# A helical minibinder against a SIMPL domain

A phenylalanine sits in a loop near the C-terminal end of the target, a SIMPL domain-containing protein from Actinomycetes. The site around it takes in an alanine-rich helix, a glycine-rich loop and neighbouring strands. The binder is a miniprotein of 91 residues. All the complexes described here are computer models, and every binding outcome is a prediction drawn from them.

Target sequence: MEPAPRVVVRGDVTHRVAPDHAELTLTVTGRDRQRDRALALVADHQRGVTDLLERFADLVTEHSTQGVSVHPVVEGRHRVTGHLASVSTRVRVAEVGRAGELAVAAAALGGCELWGPHWGLDPDSPAHAAARTAAIGEAVTRARGYAAAVGSTLTGLVELRDVGAGHGGLPVSATASRASGLPEAPEFDLTPALQDVHGAVEAVFTLTPPDLDAL

Starting binder: GISEEIEEELREFFKEEIEKLEKGEISIEELLEKLAKKVKKLLGGEISEKKIKKLMEIFKKILEFFKENGYPLDPREMFFKFRFLLQLILN

Predicted starting complex, target first:
């Protein structure tokens, strides 16, 4: 008949976790006076990228060609002196501790410029769920503290609201193959950047009637 | 990341010294010695001696690979490769 007393709390946590992947971008270029020769140079350099990805198929979880461009090189007002072609390939590695092996091998590719590694955490990582669960635990703990402070106890959960936004879906990648033996790769220690994972919820609980006269 | 001033100093180093290496005027070892001193001068407080030695060892292997396979040594390409490795070791 009378509405039960309620408490509204927010639980917030930030967890710092190791990344579960690294991404590198490999951009190959070719320049020549003739457009077709510039493209042929890029194609040759891209074969090096393809061979690298086959050699590291056990590490590479996803790759895709992101950009293909050909631009005239212009000097003065309208003089075309050549053509510059480029192709970019994005590469993802799930074993972050071995990302350095790929990075060093990629650095030896001819005509190739490298970017990264960029450290990340998949949307499907269990760390996201762990942070949300911890946020719920904080909300419960805080609500119990408030209840106790007014001589009450929690009796039920009325509402639990997820404060965060979801992530979009992504396409599926191709399978890997084995690479042949290669000269010893240089050792290179990397320190992957810790990822901040946020969990936040709002929760509404019912209480037993408070004892304000006892305060 | 490294400052734009440090990047420009390294870019000029590579412009001058890679050309000398390609002409045979200096050895790979001489280039690496100069490069190590340059890195120590520019970044001495941010990078350890051990990391500088490791960086030089890796870059030496890249230079040797290019020379052994007859690939031309382009100053701009070598600068980008070194900058990438330097940023990698600083992380």
């Amino acid at each position: 008949m009378e509405p039960a007393p309620r408490v509204v709390v927010r639980g917030d946590v930030t967890h710092r976790v190791a990344p579960d992947h690294a991404e590198l971008t490999l951009t190959v270029t070719g320049r020549d006076r003739q457009r077709d020769r510039a493209l042929a140079l890029v194609a040759d350099h891209q074969r090096g990228v393809t061979d690298l990805l086959e050699r590291f198929a056990d590490l590479v979880t996803e790759h895709s060609t992101q950009g293909v461009s050909v631009h005239p090189v212009v000097e003065g007002r309208h003089r075309v002196t050549g053509h510059l072609a480029s192709v970019s390939t994005r590469v993802r590695v799930a074993e972050v501790g071995r990302a350095g092996e790929l990075a060093v091998a990629a650095a030896a590719l001819g005509g190739c410029e490298l970017w990264g590694p960029h450290w990340g955490l998949d949307p499907d990582s269990p760390a996201h769920a762990a942070a949300r669960t911890a946020a719920i635990g904080e909300a419960v703990t805080r609500a119990r503290g408030y209840a106790a402070a007014v001589g009450s106890t929690l009796t039920g959960l009325v509402e639990l609201r997820d404060v965060g936004a979801g992530h979009g879906g992504l396409p599926v990648s191709a399978t890997a193959s084995r690479a042949s033996g290669l000269p010893e790769a240089p050792e290179f220690d990397l320190t992957p950047a810790l990822q901040d994972v946020h969990g936040a919820v709002e929760a509404v609980f019912t209480l037993t009637p408070p004892d304000l006269d006892a305060l | 990341g490294i400052s734009e001033e440090i990047e420009e100093e390294l870019r000029e180093f590579f412009k001058e010294e890679i050309e000398k290496l390609e002409k045979g005027e200096i050895s790979i070892e001489e280039l690496l010695e100069k490069l190590a001193k340059k890195v120590k001068k520019l970044l001495g407080g941010e990078i350890s001696e051990k990391k500088i030695k490791k960086l030089m060892e890796i870059f030496k292997k890249i230079l040797e690979f290019f020379k052994e396979n007859g690939y031309p040594l382009d100053p701009r390409e070598m600068f980008f490769k070194f900058r990438f490795l330097l940023q990698l070791i600083l992380n």

The binder initially meets the site with its third and fourth helices. Its K54, I58, L88 and I89 gather around that phenylalanine, the target's F188, while its E77 and K81 form hydrogen bonds to the target's backbone around the glycine-rich loop. Each variant is built on the best design so far.

## The face of the third and fourth helices

The first variant changes F to L at positions 80 and 84. Next to the starting design, it is predicted to bind the target worse. In the fourth helix, F80 originally rests against the target's E113, and F84 against its L24, A103 and L114. The variant has no reliable modelled position on the target. Leucine may be too small to replace a ring here, but the two changes cannot be judged separately.

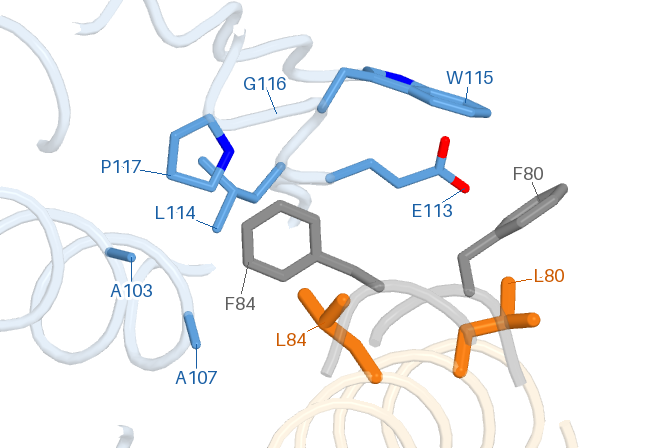
F to L at positions 80 and 84 near the target's A103, E113 and L114, with old side chains gray, new ones orange and target residues blue. Dashes in these pictures mark polar contacts in a single prediction; some don't hold up in repeat predictions, and the text doesn't count them.

With F to L at position 66 and L to I at position 85, predicted binding comes out weaker than for the starting design. Before the changes, F66 in the third helix covers the target's G110, and L85 in the fourth touches its A107. The new complex is too uncertain to interpret. Glycine and alanine offer shallow surfaces, which a shorter or differently branched side chain might cover poorly.

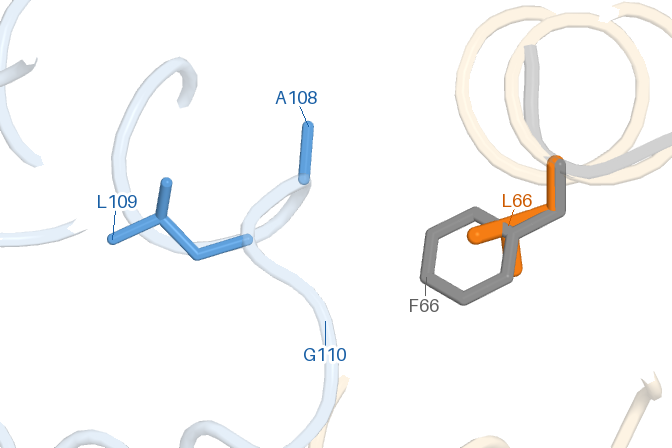
F to L at position 66, laid onto the earlier design's pose, beside the target's A108, L109 and G110.

In this binder, I to E at position 58 together with F to D at position 84 reduces predicted binding. I58, in the third helix, normally lies against the target's F188, and F84 occupies the nonpolar patch by its L114. No dependable placement emerges for the variant. Both changes bring a carboxylate to a hydrophobic surface, where shedding water is probably costly.

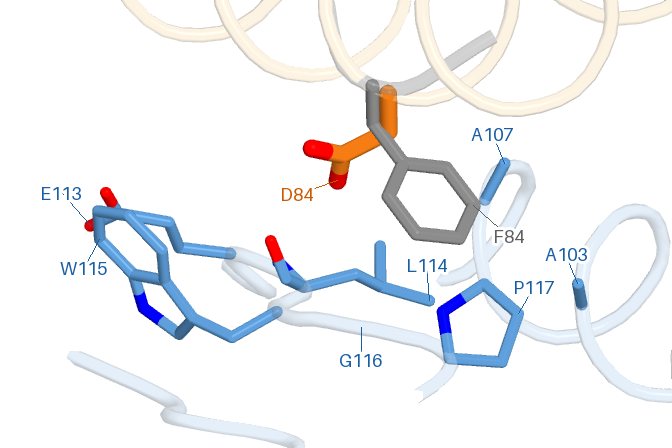
F to D at position 84, laid onto the earlier design's pose, near the target's A103, L114 and W115.

With E to H at position 77, the binder likely ranks below the starting design in predicted binding. E77, in the fourth helix, hydrogen-bonds to the backbone of the target's G111, and without it the model settles on no clear arrangement. A carboxylate is a good partner for a backbone NH, and histidine may lack the reach or geometry to substitute.

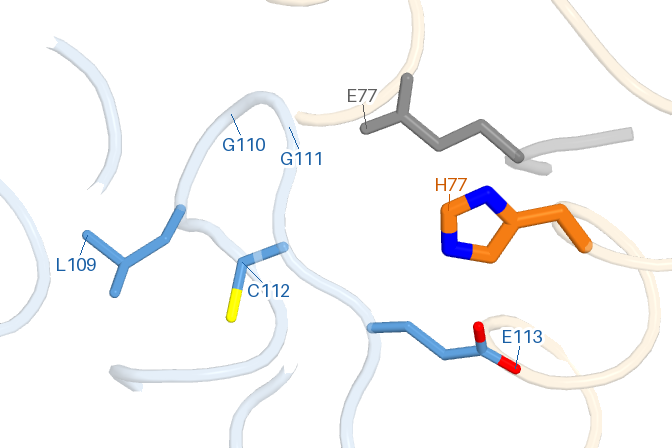
E to H at position 77 beside the target's G110, G111 and C112.

## Between the target's helix and F188

Swapping L to F at position 85 and L to N at position 88 is expected to leave the binder a far stronger binder of the target. Where L85 meets only the target's A107, F85 spans its A103, V104, A107 and F188. N88 gives up leucine's contact with the target's P117, stays against its F188 and L190, and adds a hydrogen bond to its G116 backbone. The binder's F65 also gains contact with the target's A108.

The ring plausibly fills the space between helix and loop while the amide satisfies a backbone group, though neither change is tested alone. Both are carried forward.

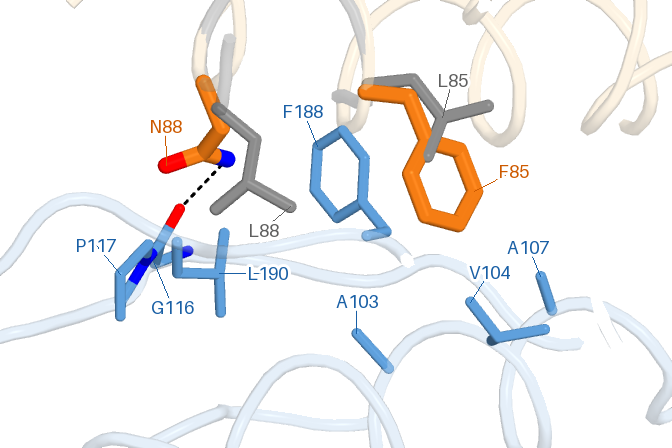
L to F at position 85 and L to N at position 88 among the target's V104, A107, G116 and F188.

## Around the glycine-rich loop and the fourth helix

The next variant changes N to K at position 69. Compared with the best design so far, it is predicted to bind better. Neither side chain at this third-helix position keeps a steady hold on the target, so the contacts do not explain the gain. K69 is kept.

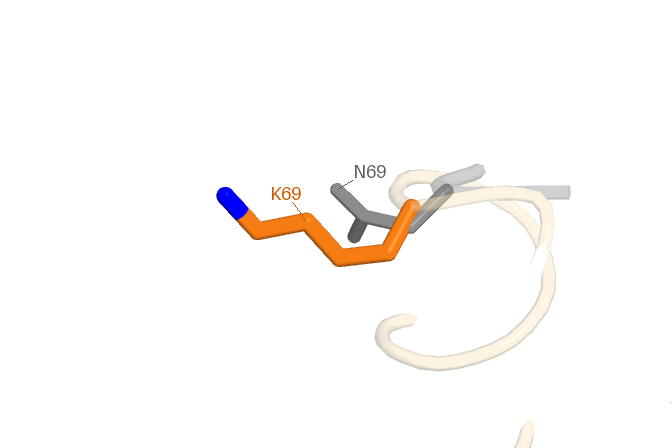
N to K at position 69, with no target residue close enough to be drawn.

With R to E at position 76 and E to L at position 77, computed binding comes out weaker than for the best design so far. Position 76, in the fourth helix, has no persistent target contact as either residue. L77 lies against the target's G111 and C112, but its hydrocarbon side chain cannot keep the hydrogen bond to G111. That loss is a likely cause, although the change at 76 may contribute.

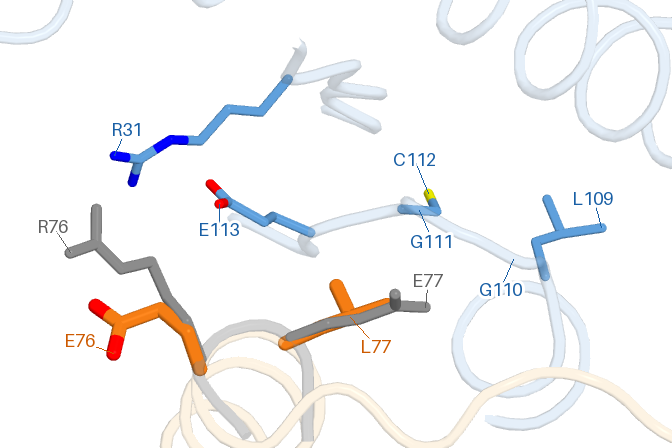
R to E at position 76 and E to L at position 77 near the target's R31, G111 and C112.

In this binder, F to K at position 85 sharply reduces predicted binding. The ring that links the target's A103, V104 and A107 to its F188 is gone, and the variant cannot be placed with confidence. As the only change, it suggests that this space needs nonpolar bulk and accommodates a charged amine badly.

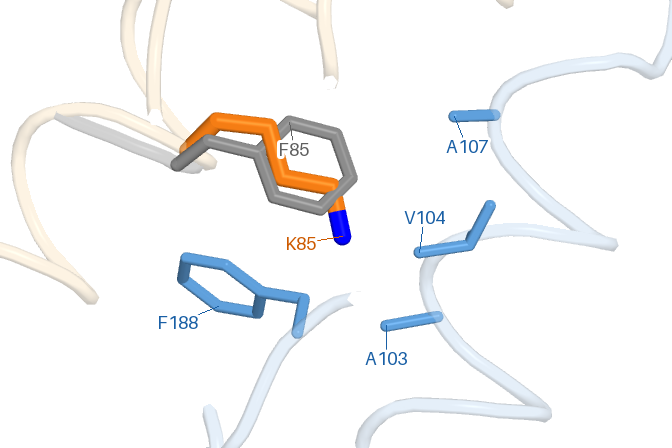
F to K at position 85, laid onto the earlier design's pose, among the target's A103, V104, A107 and F188.

With F to P at position 84, the binder's predicted binding falls below that of the best design so far. F84 by now reaches the target's L24, A103, L114, W115, G116 and L190, whereas proline retains only L114. The binder's F85 loses the target's A107, and its N88 loses both the G116 hydrogen bond and contact with F188.

New contacts appear, from the binder's R76 to the target's E113, from F85 to L190, and through a backbone hydrogen bond between F80 and L114, but they evidently do not compensate. Proline probably both underfills the patch and distorts the helix.

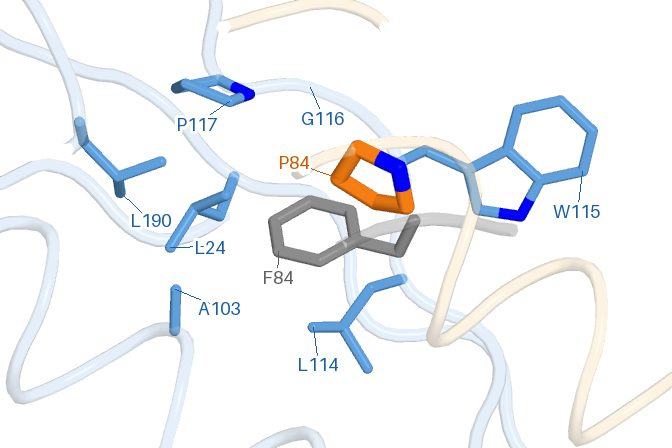
F to P at position 84 among the target's L24, A103, L114 and W115.

Swapping E to K at position 77 is predicted to leave the binder much weaker. Lysine loses the hydrogen bond to the target's G111 and finds no lasting partner. The binder's F66 also leaves the target's G110, although its F85 gains L114. Lysine's charged amine cannot accept a hydrogen bond, and together with the histidine and leucine variants this suggests that the loop favors a well-placed acceptor.

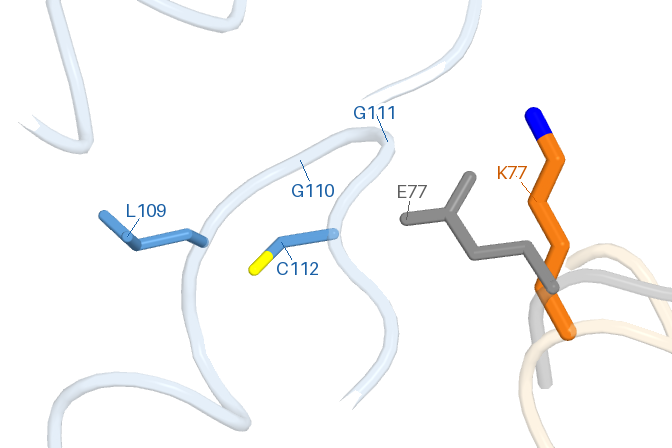
E to K at position 77 beside the target's G110, G111 and C112.

## The P186 loop and the rim of the site

Next to the best design so far, a variant with K to Y at position 61 is predicted to bind better. K61, in the third helix, forms a salt bridge with the target's E187. Tyrosine trades this for contact with the target's V104, A185 and P186. The binder's I58 also gains P186, and its Y71 reaches the target's G110. Aromatic rings sit well against proline, and covering this nonpolar surface may be worth more than an ion pair that competes with water. Y61 is carried forward.

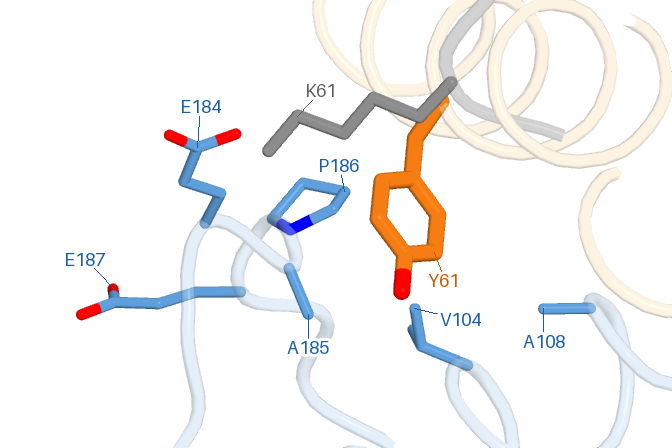
K to Y at position 61 near the target's V104, A185, P186 and E187.

With F to S at position 80, predicted binding comes out about equal to the best design so far. Serine touches the target's E113 just as phenylalanine does, so the ring seems dispensable beside this charged residue. This points tentatively to position 84 as the source of the loss in the double-leucine variant. F80 stays.

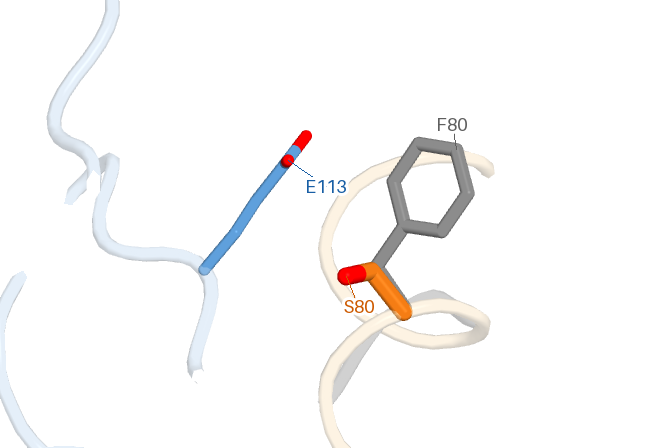
F to S at position 80 beside the target's E113.

In this binder, N to Q at position 91 does not appreciably alter predicted binding. The terminal asparagine only grazes the target's T191, and the longer glutamine brushes its S173 and T191. Such glancing contacts probably contribute little, and N91 stays.

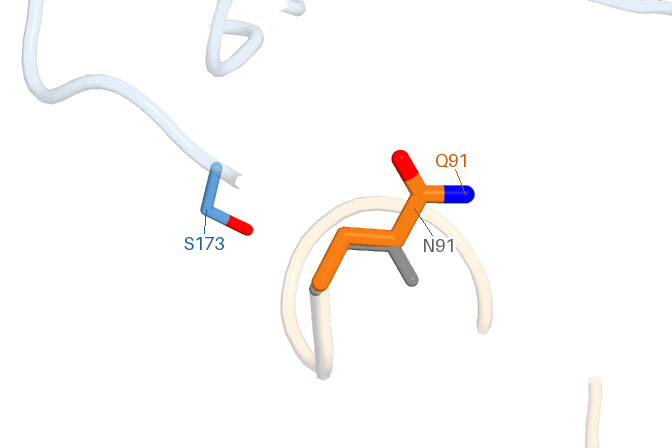
N to Q at position 91 near the target's S173.

With F to L at position 65 and R to E at position 83, the binder is expected to rank alongside the best design so far. In the third helix, F65's contact with the target's A108 becomes marginal with leucine. In the fourth, R83's faint contact with the target's W115 disappears with glutamate. Both positions appear tolerant, unless the effects cancel, and neither change is kept.

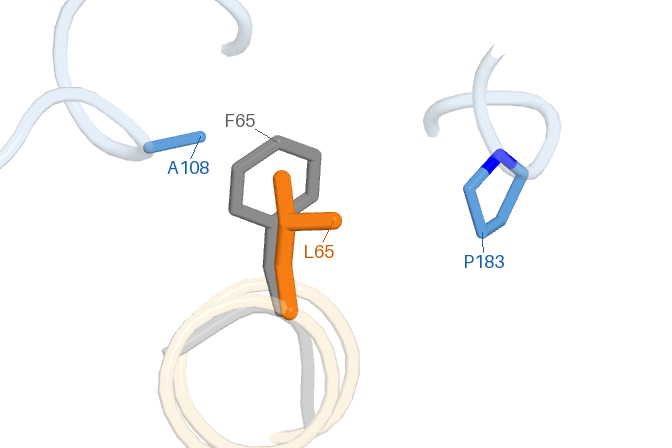
F to L at position 65 near the target's A108 and P183.

Swapping K to L at position 38 and Y to E at position 61 is expected to leave the binder weaker. Position 38, in the second helix, makes no steady target contact before or after. E61 keeps the target's P186 but loses its V104 and A185, and the binder's Y71 leaves the target's G110. Losing the ring and bringing an acid near the target's E187 could explain the result, though an effect of L38 is not excluded.

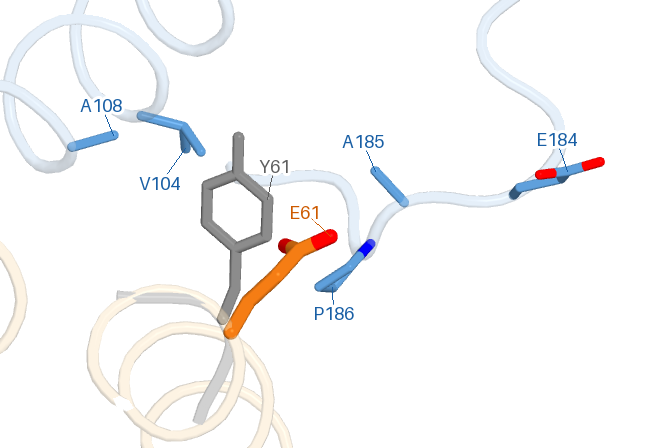
Y to E at position 61 near the target's V104, A185 and P186.

## The whole interface

The best design overall carries Y61, K69, F85 and N88. Its interface is modelled with confidence, and it is predicted to bind far better than the starting design.

Final binder: GISEEIEEELREFFKEEIEKLEKGEISIEELLEKLAKKVKKLLGGEISEKKIKKLMEIFKYILEFFKEKGYPLDPREMFFKFRFFLQNILN

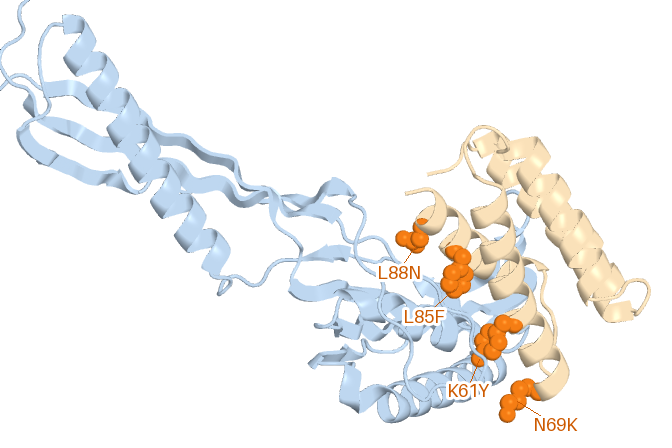
The final complex, with the target pale blue, the binder pale orange and side chains that differ from the start as orange spheres.

The predictions favor aromatic rings on this target's nonpolar patches: the binder's F84 against the target's L24, A103 and L114, F85 between its helix and F188, and Y61 over its V104 and P186. The binder's I58 and I89 add nonpolar contact around F188, though neither is tested alone.

They also favor polar partners for the target's backbone, with the binder's E77 at G111 and, in combination with F85, N88 at G116. The binder's K54 and K81 make further backbone hydrogen bonds but are never varied. K69 is favored for reasons the contacts leave open, while positions 80 and 91, and probably 65 and 83, allow some freedom.

The changes to avoid, on these predictions, are a charge in place of the rings at 61, 84 or 85, proline or other small residues at 84, and replacements for glutamate at 77 that give up its hold on the glycine-rich loop.